Student: What is the target here, and where on it does the binder sit?

Tutor: The target is a bacterial toxin of the RelE/ParE family, from a type II toxin-antitoxin system, in which a partner antitoxin normally holds the toxin in check. The binder is a nanobody. Its site is mostly helical: greasy residues such as I17, F21, I36 and L39 lie among the acids E14, E18 and E40, with a strand carrying H8 and L9 alongside. All structures and outcomes here are computed, not measured. Whether a replacement helps or hurts binding is judged by computer, from how a structure prediction model rates the interface.

Student: Then let me set down the two chains, numbering each one straight through from its first residue.
Target sequence: MPIIYKIHLARNAERDIEYIFAYLMRERPSAAAKFIYKLEASPARLNYNPARFPKIRERTTRRHTYRRFLFLSYRLVYRIHRNKVLLLRVFHQAQLLRDLE
Starting nanobody: QVQLVESGGGLVQAGASLRLSCAASGSELVLFLGVMGWYRQAPGKQRELVAAINNLGGKTNYADSVKGRFTISRDRAKNMVYLQMNSLKPEDTAVYYCNFYYNSYSGIVNSWGQGTQVTVSS

Modelled complex:
């Protein structure tokens, strides 16, 4: 039987999502809805074989392996720990990486 | 998928206060994106919305009959939602239900707790 990973949503990822959603709602409510729809669909792709998506290219000071899932113009940054996928941050692809944990 | 457990009901005198709690468990992303609410149902009446809160953004809504007396709030870290009920009236007597709603990518989540009785004596 394949390993099914539990999805954990980190506090910084919650804050990122809230910020992006609030920004989009002020400008384009339909884009906000699309963002949430695509975001919610992304973790379904990570509960099975989550190591299939690329590692981030940026250097980090932490010793963890960080991976990313792309959707729309955003990066969902995550890492795998035992049978969990830890959703850490959501960045616009133009943003510099910062404070992954 | 989402499980809800209410607590805090009881028998109180008119004018008293009571605080209901709802503990939610399940998919962390779905919980974060959904709407928590309190509904109530008195004997012989239809179930009605009392208060709701969007976990994303924190927007609240209240029934007109409870505005200024009831406050919905949340603790996102604990996945808890609360209903502070002040200045209780006999007409507030009902079974109070916690609800979670989200129109998920994979379908609608519409979960209910078991209910907690609130009785307000005159």
């Amino acid at each position: 039987m394949p390993i099914i990973y539990k999805i954990h949503l980190a506090r910084n990822a919650e804050r990122d999502i809230e910020y992006i959603f609030a920004y989009l709602m002020r400008e384009r409510p339909s884009a906000a809805a699309k963002f949430i729809y695509k975001l919610e669909a992304s973790p379904a792709r990570l509960n099975y074989n989550p190591a299939r998506f690329p590692k981030i290219r940026e250097r980090t000071t932490r010793r963890h392996t960080y991976r990313r899932f792309l959707f729309l113009s955003y990066r969902l940054v995550y890492r795998i720990h035992r049978n969990k996928v830890l959703l850490l941050r959501v960045f616009h692809q133009a943003q510099l990486l910062r404070d992954l944990e | 998928q989402v499980q809800l457990v209410e607590s805090g009901g009881g028998l109180v005198q008119a004018g008293a206060s009571l605080r209901l709690s709802c503990a939610a468990s399940g998919s962390e992303l779905v919980l974060f994106l959904g709407v928590m609410g309190w509904y109530r149902q008195a004997p012989g009446k239809q179930r009605e919305l009392v208060a709701a809160i969007n976990n994303l953004g924190g927007k609240t809504n209240y029934a007109d009959s409870v505005k200024g007396r009831f406050t919905i709030s949340r603790d996102r870290a604990k996945n808890m939602v609360y209903l502070q009920m002040n200045s209780l009236k006999p007409e507030d007597t009902a079974v109070y239900y916690c609800n979670f709603y989200y129109n998920s990518y994979s379908g609608i989540v519409n979960s209910w707790g078991q209910g907690t009785q609130v009785t307000v004596s005159s």

Student: The first variant is S104G, in CDR3. In the starting template, the binder's S104 hydrogen-bonds to the target's E40. What happens when that side chain goes?

Tutor: The replacement is predicted to strengthen binding by a large margin, so it joins the template. G104 itself only grazes the target's Y37 and E40. Its neighbours do more: the binder's Y102 now hydrogen-bonds to E40, Y105 reaches A44, and the backbone of S106 hydrogen-bonds to E40. Perhaps the small, flexible glycine lets the loop settle closer.

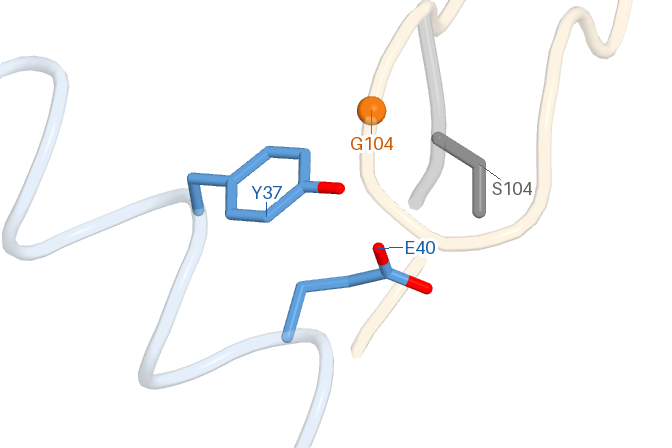
Close-up of S104G, with the old side chain in gray, the new residue in orange and the target's Y37 and E40 in blue. Only one of the repeated predictions is pictured each time, with dashes for its possible hydrogen bonds; only those that persist from model to model count as bonds in the text.

Student: Next come three replacements together: E28S and F32L in CDR1, and L56F in CDR2. The binder's E28 hydrogen-bonds to the target's H8 and to the backbone of L9, F32 covers L9, E14, I17 and E18, and L56 sits against I17, E18, F21 and I36.

Tutor: That variant is a far poorer predicted binder, and the template stays as it is. The nanobody takes up a different pose, with S28 grazing F21 and I36, L32 against I36, L39 and E40, and F56 against L9, L39, E40, P43 and L87. Serine is too short and uncharged to replace glutamate's contacts, which may contribute, but the three changes can't be separated.

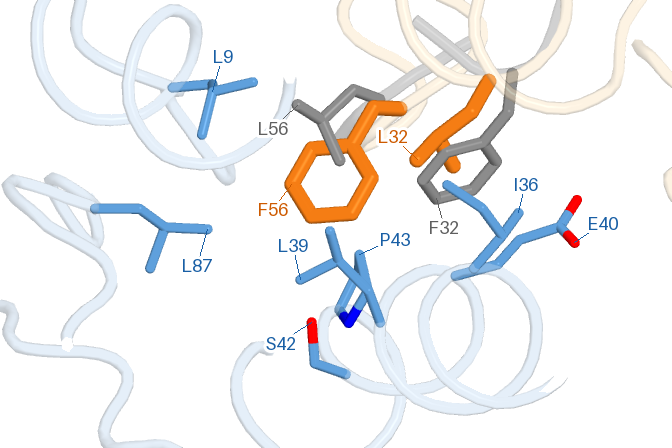
Close-up of F32L and L56F, the old binder laid onto the new pose, with the target's L9, I36, L39, E40, S42, P43 and L87.

Student: Now V30L in CDR1 with Y102K in CDR3. V30 makes only slight contact with the target's E40, while Y102 lies against E40 and hydrogen-bonds to it.

Tutor: Predicted affinity rises clearly, and both replacements are carried forward. K102 stays against E40 and forms a salt bridge with it, while L30 touches E40 as lightly as valine did. Y105 gives up its contact with A44. Opposite charges attract, so the lysine is a plausible source of the gain, though the pair was tested only together.

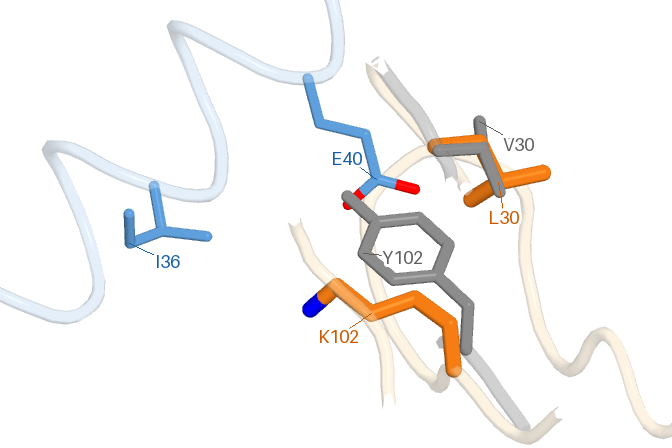
Close-up of V30L and Y102K, with the target's I36 and E40.

Student: What about F32D, N55S and G104Y in one variant? F32 still covers L9, E14, I17 and E18. N55, in CDR2, brushes the target's E18, and G104 brushes Y37 and E40.

Tutor: Binding is predicted to weaken greatly, so the template is unchanged. The model finds no placement it trusts, so there are no new contacts to read. An aspartate at 32 would bring negative charge towards the target's E14 and E18 and give up a greasy ring, which probably hurts, but the shares of the other two are unknown.

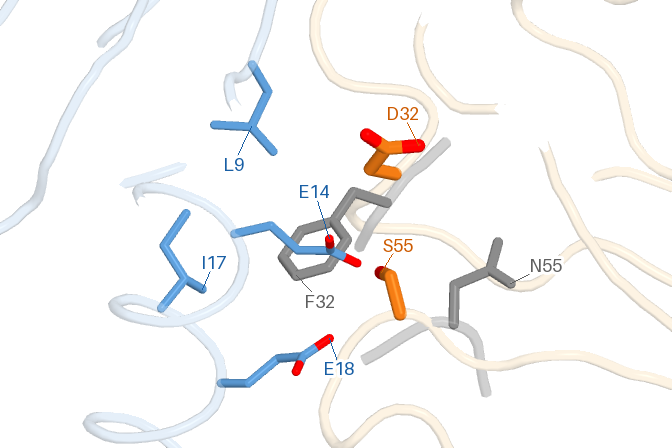
Close-up of F32D and N55S, with the target's L9, E14, I17 and E18.

Student: The next pair is F32L and K102I. So the ring over L9, E14, I17 and E18 becomes a smaller greasy side chain, and the lysine paired with E40 loses its charge.

Tutor: This is a poorer predicted binder, though not drastically so, and the template stands. L32 keeps L9, E14 and I17 but lets go of E18. I102 has only a faint contact with E40 and can't form a salt bridge, and Y105 no longer lies against E40. L30 and L33 gain contacts with E40 and L39 respectively, evidently without making up the difference. Either replacement could be responsible.

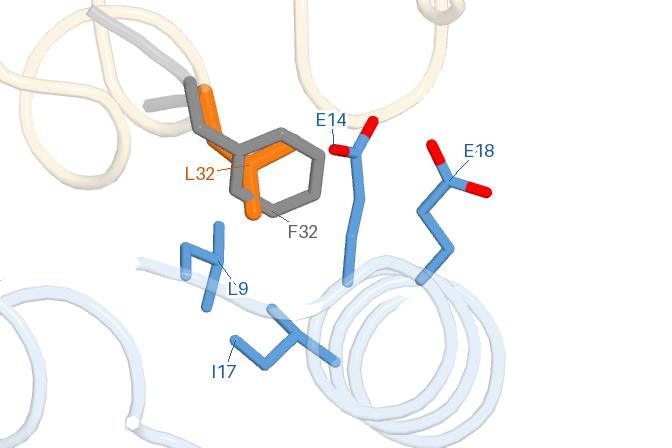
Close-up of F32L, with the target's L9, E14, I17 and E18.

Student: Then L31I in CDR1, K59R in CDR2 and S106L in CDR3. L31 and K59 have no steady contact with the target, but S106 hydrogen-bonds to E40 through both its backbone and its side chain.

Tutor: Predicted affinity improves, and all three enter the template. That is surprising on contacts alone: L106 merely skims E40, both hydrogen bonds are gone, and I31 and R59 still have no steady contact. The contacts don't explain the gain, and it can't be assigned to any one of the three.

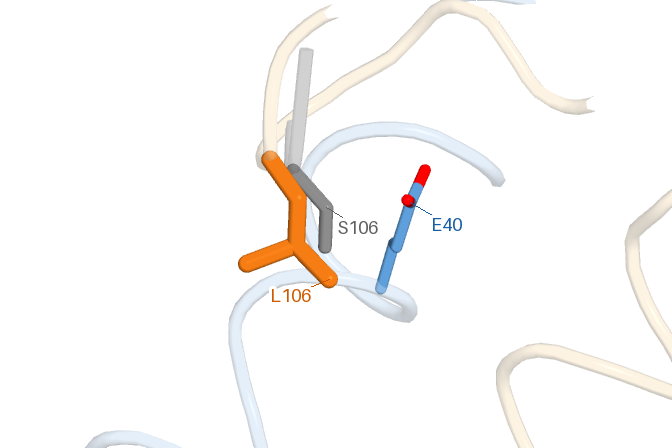
Close-up of S106L, with the target's E40.

Student: With leucine now at 106, the next variant is L33F and L106H. L33, in CDR1, rests against the target's I36 and E40, and L106 skims E40.

Tutor: It is predicted to bind far more weakly, and the template is kept. F33 actually touches more of the target, namely I17, I36, L39 and E40, and R76 gains E18. But L29 loses L39, F32 loses E18 and L56 loses I17. A bulkier ring at 33 may be crowding its neighbours, though L106H could also contribute.

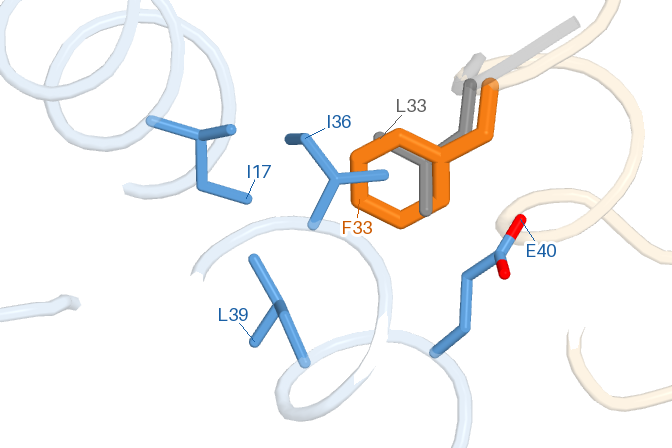
Close-up of L33F, with the target's I17, I36, L39 and E40.

Student: Here is a single replacement, L56K. That leucine lies among the target's I17, E18, F21 and I36. Might a lysine pair with E18?

Tutor: It's a fair idea, but predicted affinity falls steeply, and leucine stays in the template. No dependable pose comes back. With nothing else changed, the loss belongs to this replacement. A charged side chain is probably a poor match for I17, F21 and I36, and the nearby acid doesn't appear to compensate.

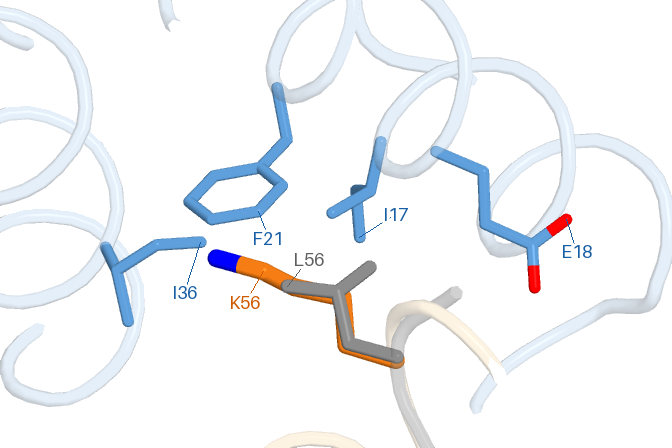
Close-up of L56K, the variant laid onto the earlier design's pose, with the target's I17, E18, F21 and I36.

Student: Now three in CDR1: E28A, L30D and F32V. E28 holds H8 and the backbone of L9, L30 lightly touches E40, and F32 covers L9, E14, I17 and E18.

Tutor: The result is a much poorer predicted binder, so nothing is carried forward. The pose shifts. A28 only grazes L9, D30 sits near E40 with the same negative charge, and V32 retains just L9 and E14. L29 loses L9, and K102 no longer lies against E40. Repulsion between D30 and E40 is a likely part of the problem, but not a proven one, since all three changes arrive together.

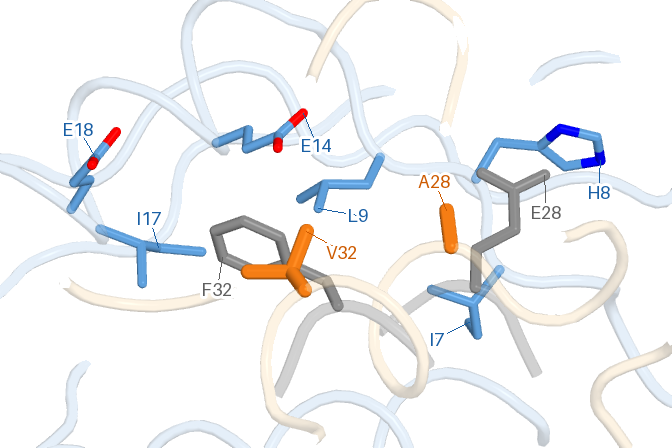
Close-up of E28A and F32V, with the target's I7, H8, L9, E14, I17 and E18.

Student: Can we see F32L by itself? The phenylalanine has the same four neighbours as before: L9, E14, I17 and E18.

Tutor: Alone, it is predicted to weaken binding, plainly but not severely, and F32 remains. L32 keeps L9, E14 and I17 and loses E18, even as the binder's R74 gains a salt bridge with E14. The likely reason is size: leucine is smaller than phenylalanine and has no flat ring to spread over this patch.

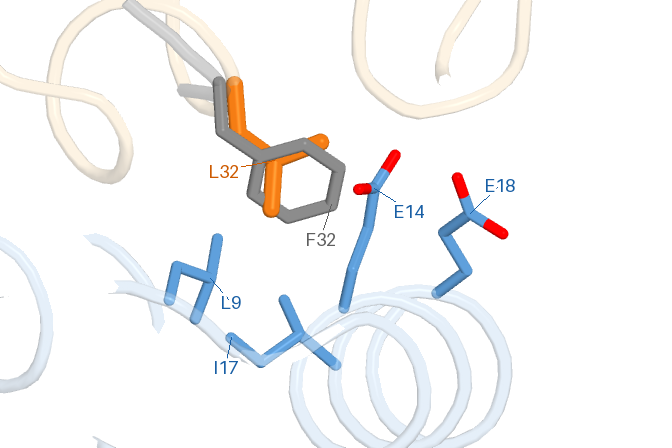
Close-up of F32L, with the target's L9, E14, I17 and E18.

Student: The next variant combines E28H, L30G and Y105V. Besides the contacts of E28 and L30 that we know, Y105 in CDR3 covers the target's Y37, E40 and A41, and its backbone hydrogen-bonds to E40.

Tutor: Binding is predicted to be far weaker, and the template doesn't move. The model offers no placement worth trusting. Valine is much smaller than tyrosine and lacks its ring, so it would probably cover Y37 and A41 less well, but the blame can't be divided among the three.

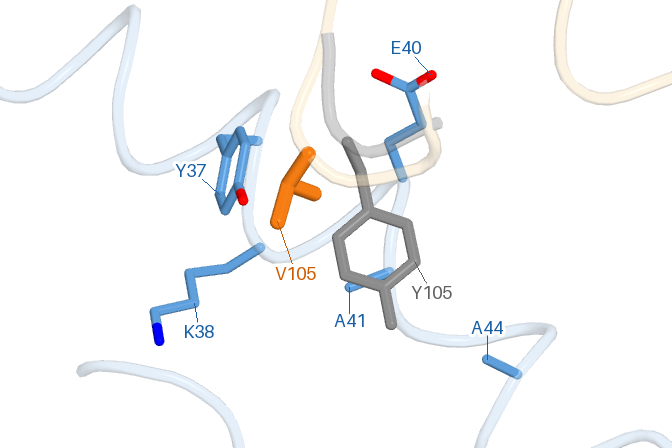
Close-up of Y105V, the variant laid onto the earlier design's pose, with the target's Y37, K38, E40, A41 and A44.

Student: And L30S, L33F and N55S? L30 touches E40 lightly, L33 rests on I36 and E40, and N55 brushes E18.

Tutor: Another steep drop in predicted affinity, so the template holds. Again the pose can't be relied on. Phenylalanine at 33 has now appeared in two much weaker variants, each time with company, so its bulk is a suspect rather than a settled cause.

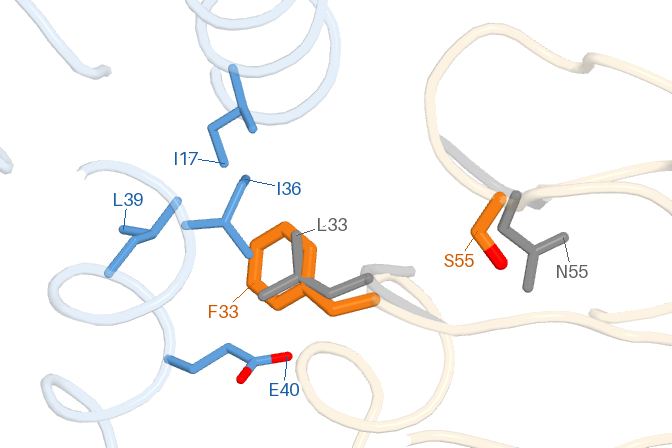
Close-up of L33F and N55S, with the target's I17, I36, L39 and E40.

Student: Suppose we trim more of the greasy surface, with L29A, F32A and Y105H. L29, in CDR1, sits against the target's L9, L39 and P43, while F32 and Y105 keep the contacts we've described.

Tutor: The variant is a far poorer predicted binder, and all three original residues stay. It yields no trustworthy pose. Alanine is tiny beside leucine or phenylalanine, so much of the greasy cover over L9, I17 and L39 would go, which may well be the main loss. What Y105H adds to it is unclear.

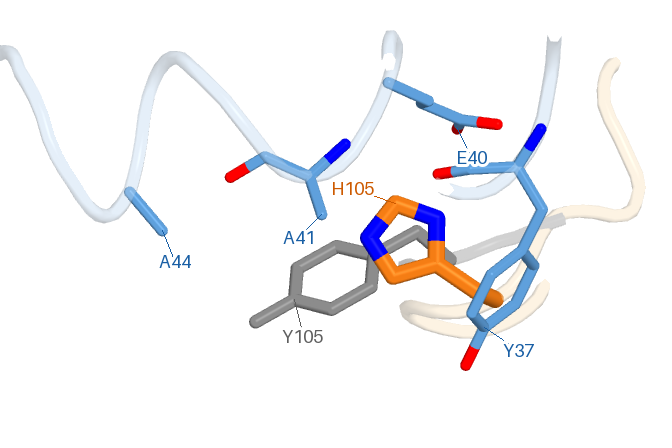
Close-up of Y105H, the variant laid onto the earlier design's pose, with the target's Y37, E40, A41 and A44.

Student: What if F32 becomes isoleucine, with F32I as the only change? It is greasy too, and faces the same L9, E14, I17 and E18.

Tutor: Predicted affinity falls by a clear but moderate amount, and the template keeps F32. I32 touches L9, E14 and I17 but not E18, just as leucine did. New contacts appear elsewhere: R74 forms a salt bridge with E14, R76 reaches E18, and the backbone of L106 hydrogen-bonds to E40. They don't seem to offset the missing aromatic ring.

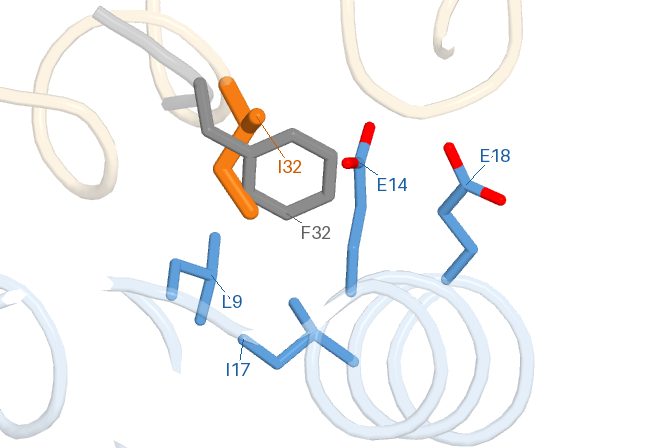
Close-up of F32I, with the target's L9, E14, I17 and E18.

Student: Next, E28H, F32L and L33M together. E28 holds H8 and L9, F32 covers its usual patch, and L33 rests on I36 and E40.

Tutor: This one is predicted to bind much more weakly, and is set aside. H28 lies against L9 and hydrogen-bonds to E14, but H8 is lost. L32 keeps only E14 and I17. M33 touches I36, L39 and E40, and R76 swaps its salt bridge with E14 for contact with E18. F32L alone costs less than this, so E28H, L33M or the combination probably adds to the damage.

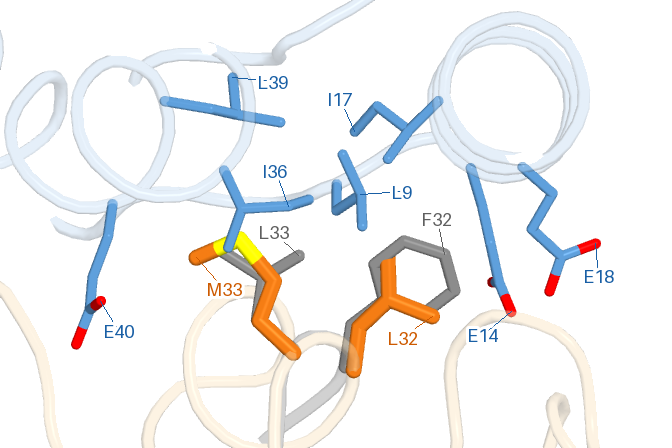
Close-up of F32L and L33M, with the target's L9, E14, I17, E18, I36, L39 and E40.

Student: The target has acids at E14 and E18. Could F32R and L56R exploit them? F32 touches both, and L56 touches E18 along with I17, F21 and I36.

Tutor: The prediction says no: binding weakens greatly, and the template is unchanged. The model can't place this variant reliably. Two charged side chains replace two greasy ones, and the cost of setting them against I17, F21 and I36 probably outweighs any attraction to the acids. That agrees with L56K, though the share due to F32R is unknown.

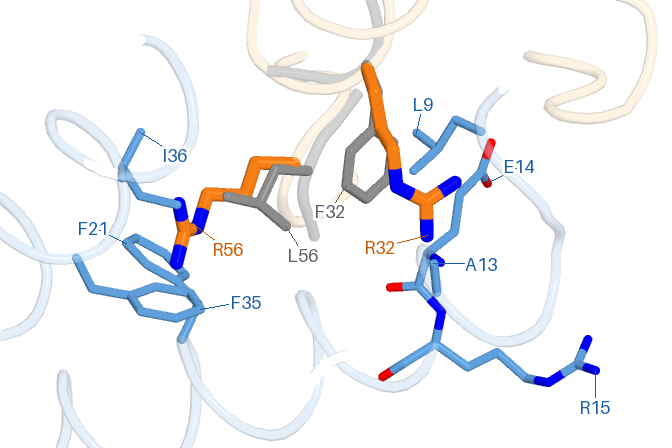
Close-up of F32R and L56R, the variant laid onto the earlier design's pose, with the target's L9, A13, E14, R15, F21, F35 and I36.

Student: Now E28D, G104Y and Y105I. E28 has its hydrogen bonds and its contact with H8, G104 brushes Y37 and E40, and Y105 covers Y37, E40 and A41 with a backbone hydrogen bond to E40.

Tutor: It is a far poorer predicted binder, so the template stays put. Yet many contacts survive. D28 still hydrogen-bonds to H8 and to the backbone of L9, though it no longer lies against H8. Y104 gains contact with E40 and a hydrogen bond to its backbone. I105 still covers Y37, E40 and A41 but loses the backbone hydrogen bond. Those losses look too small to account for the size of the drop.

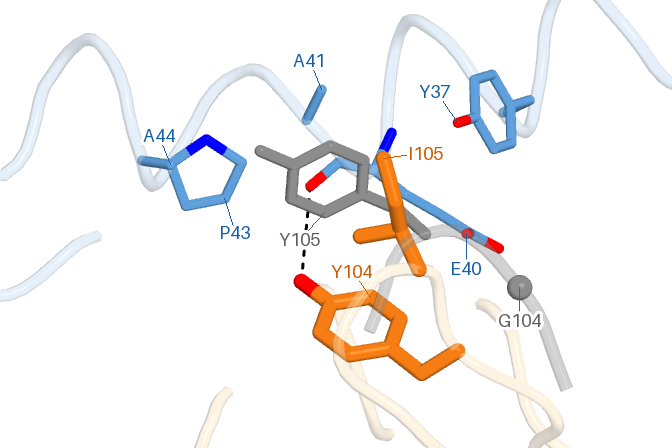
Close-up of G104Y and Y105I, with the target's Y37, E40, A41, P43 and A44.

Student: So where does the template end up?

Tutor: The best design is the one carrying V30L, L31I, K59R, Y102K, S104G and S106L, and it is predicted to bind far more strongly than the starting nanobody.
Best design: QVQLVESGGGLVQAGASLRLSCAASGSELLIFLGVMGWYRQAPGKQRELVAAINNLGGRTNYADSVKGRFTISRDRAKNMVYLQMNSLKPEDTAVYYCNFYKNGYLGIVNSWGQGTQVTVSS

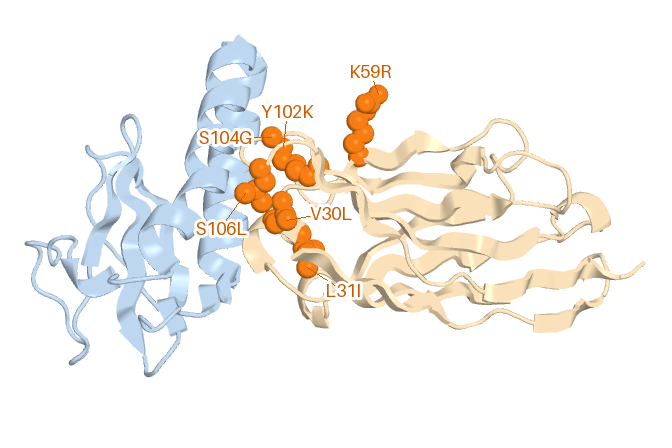
The whole final complex, with the target in pale blue, the binder in pale orange and the side chains that differ from the start as orange spheres.

Student: What does this target want from a binder, then?

Tutor: The predictions favor a greasy core ringed by well-placed charge. Position 32 wants a large aromatic: leucine and isoleucine each cost predicted affinity on their own. Position 56 wants a greasy side chain, leucine being the best seen, and lysine there is damaging by itself. Leucines at 29 and 33 complete the core, but their replacements were tested only in company, so the evidence is weaker.

Around that core, E28 reaches H8 and L9, and every variant that changes it does much worse, always alongside other changes. R76 pairs with the target's E14 and was never replaced. K102 suits the acidic E40, though its benefit isn't isolated. At 104, small is favored: glycine helps on its own, and both variants with tyrosine there fail badly in the predictions, in mixed company. Y105 is best left as tyrosine, with the same caveat.

What should a designer avoid? Chiefly, charge facing I17, F21 and I36, and probably negative charge near E14, E18 or E40. Touching more of the target isn't enough either: F33 does so in a variant that is predicted to bind far worse.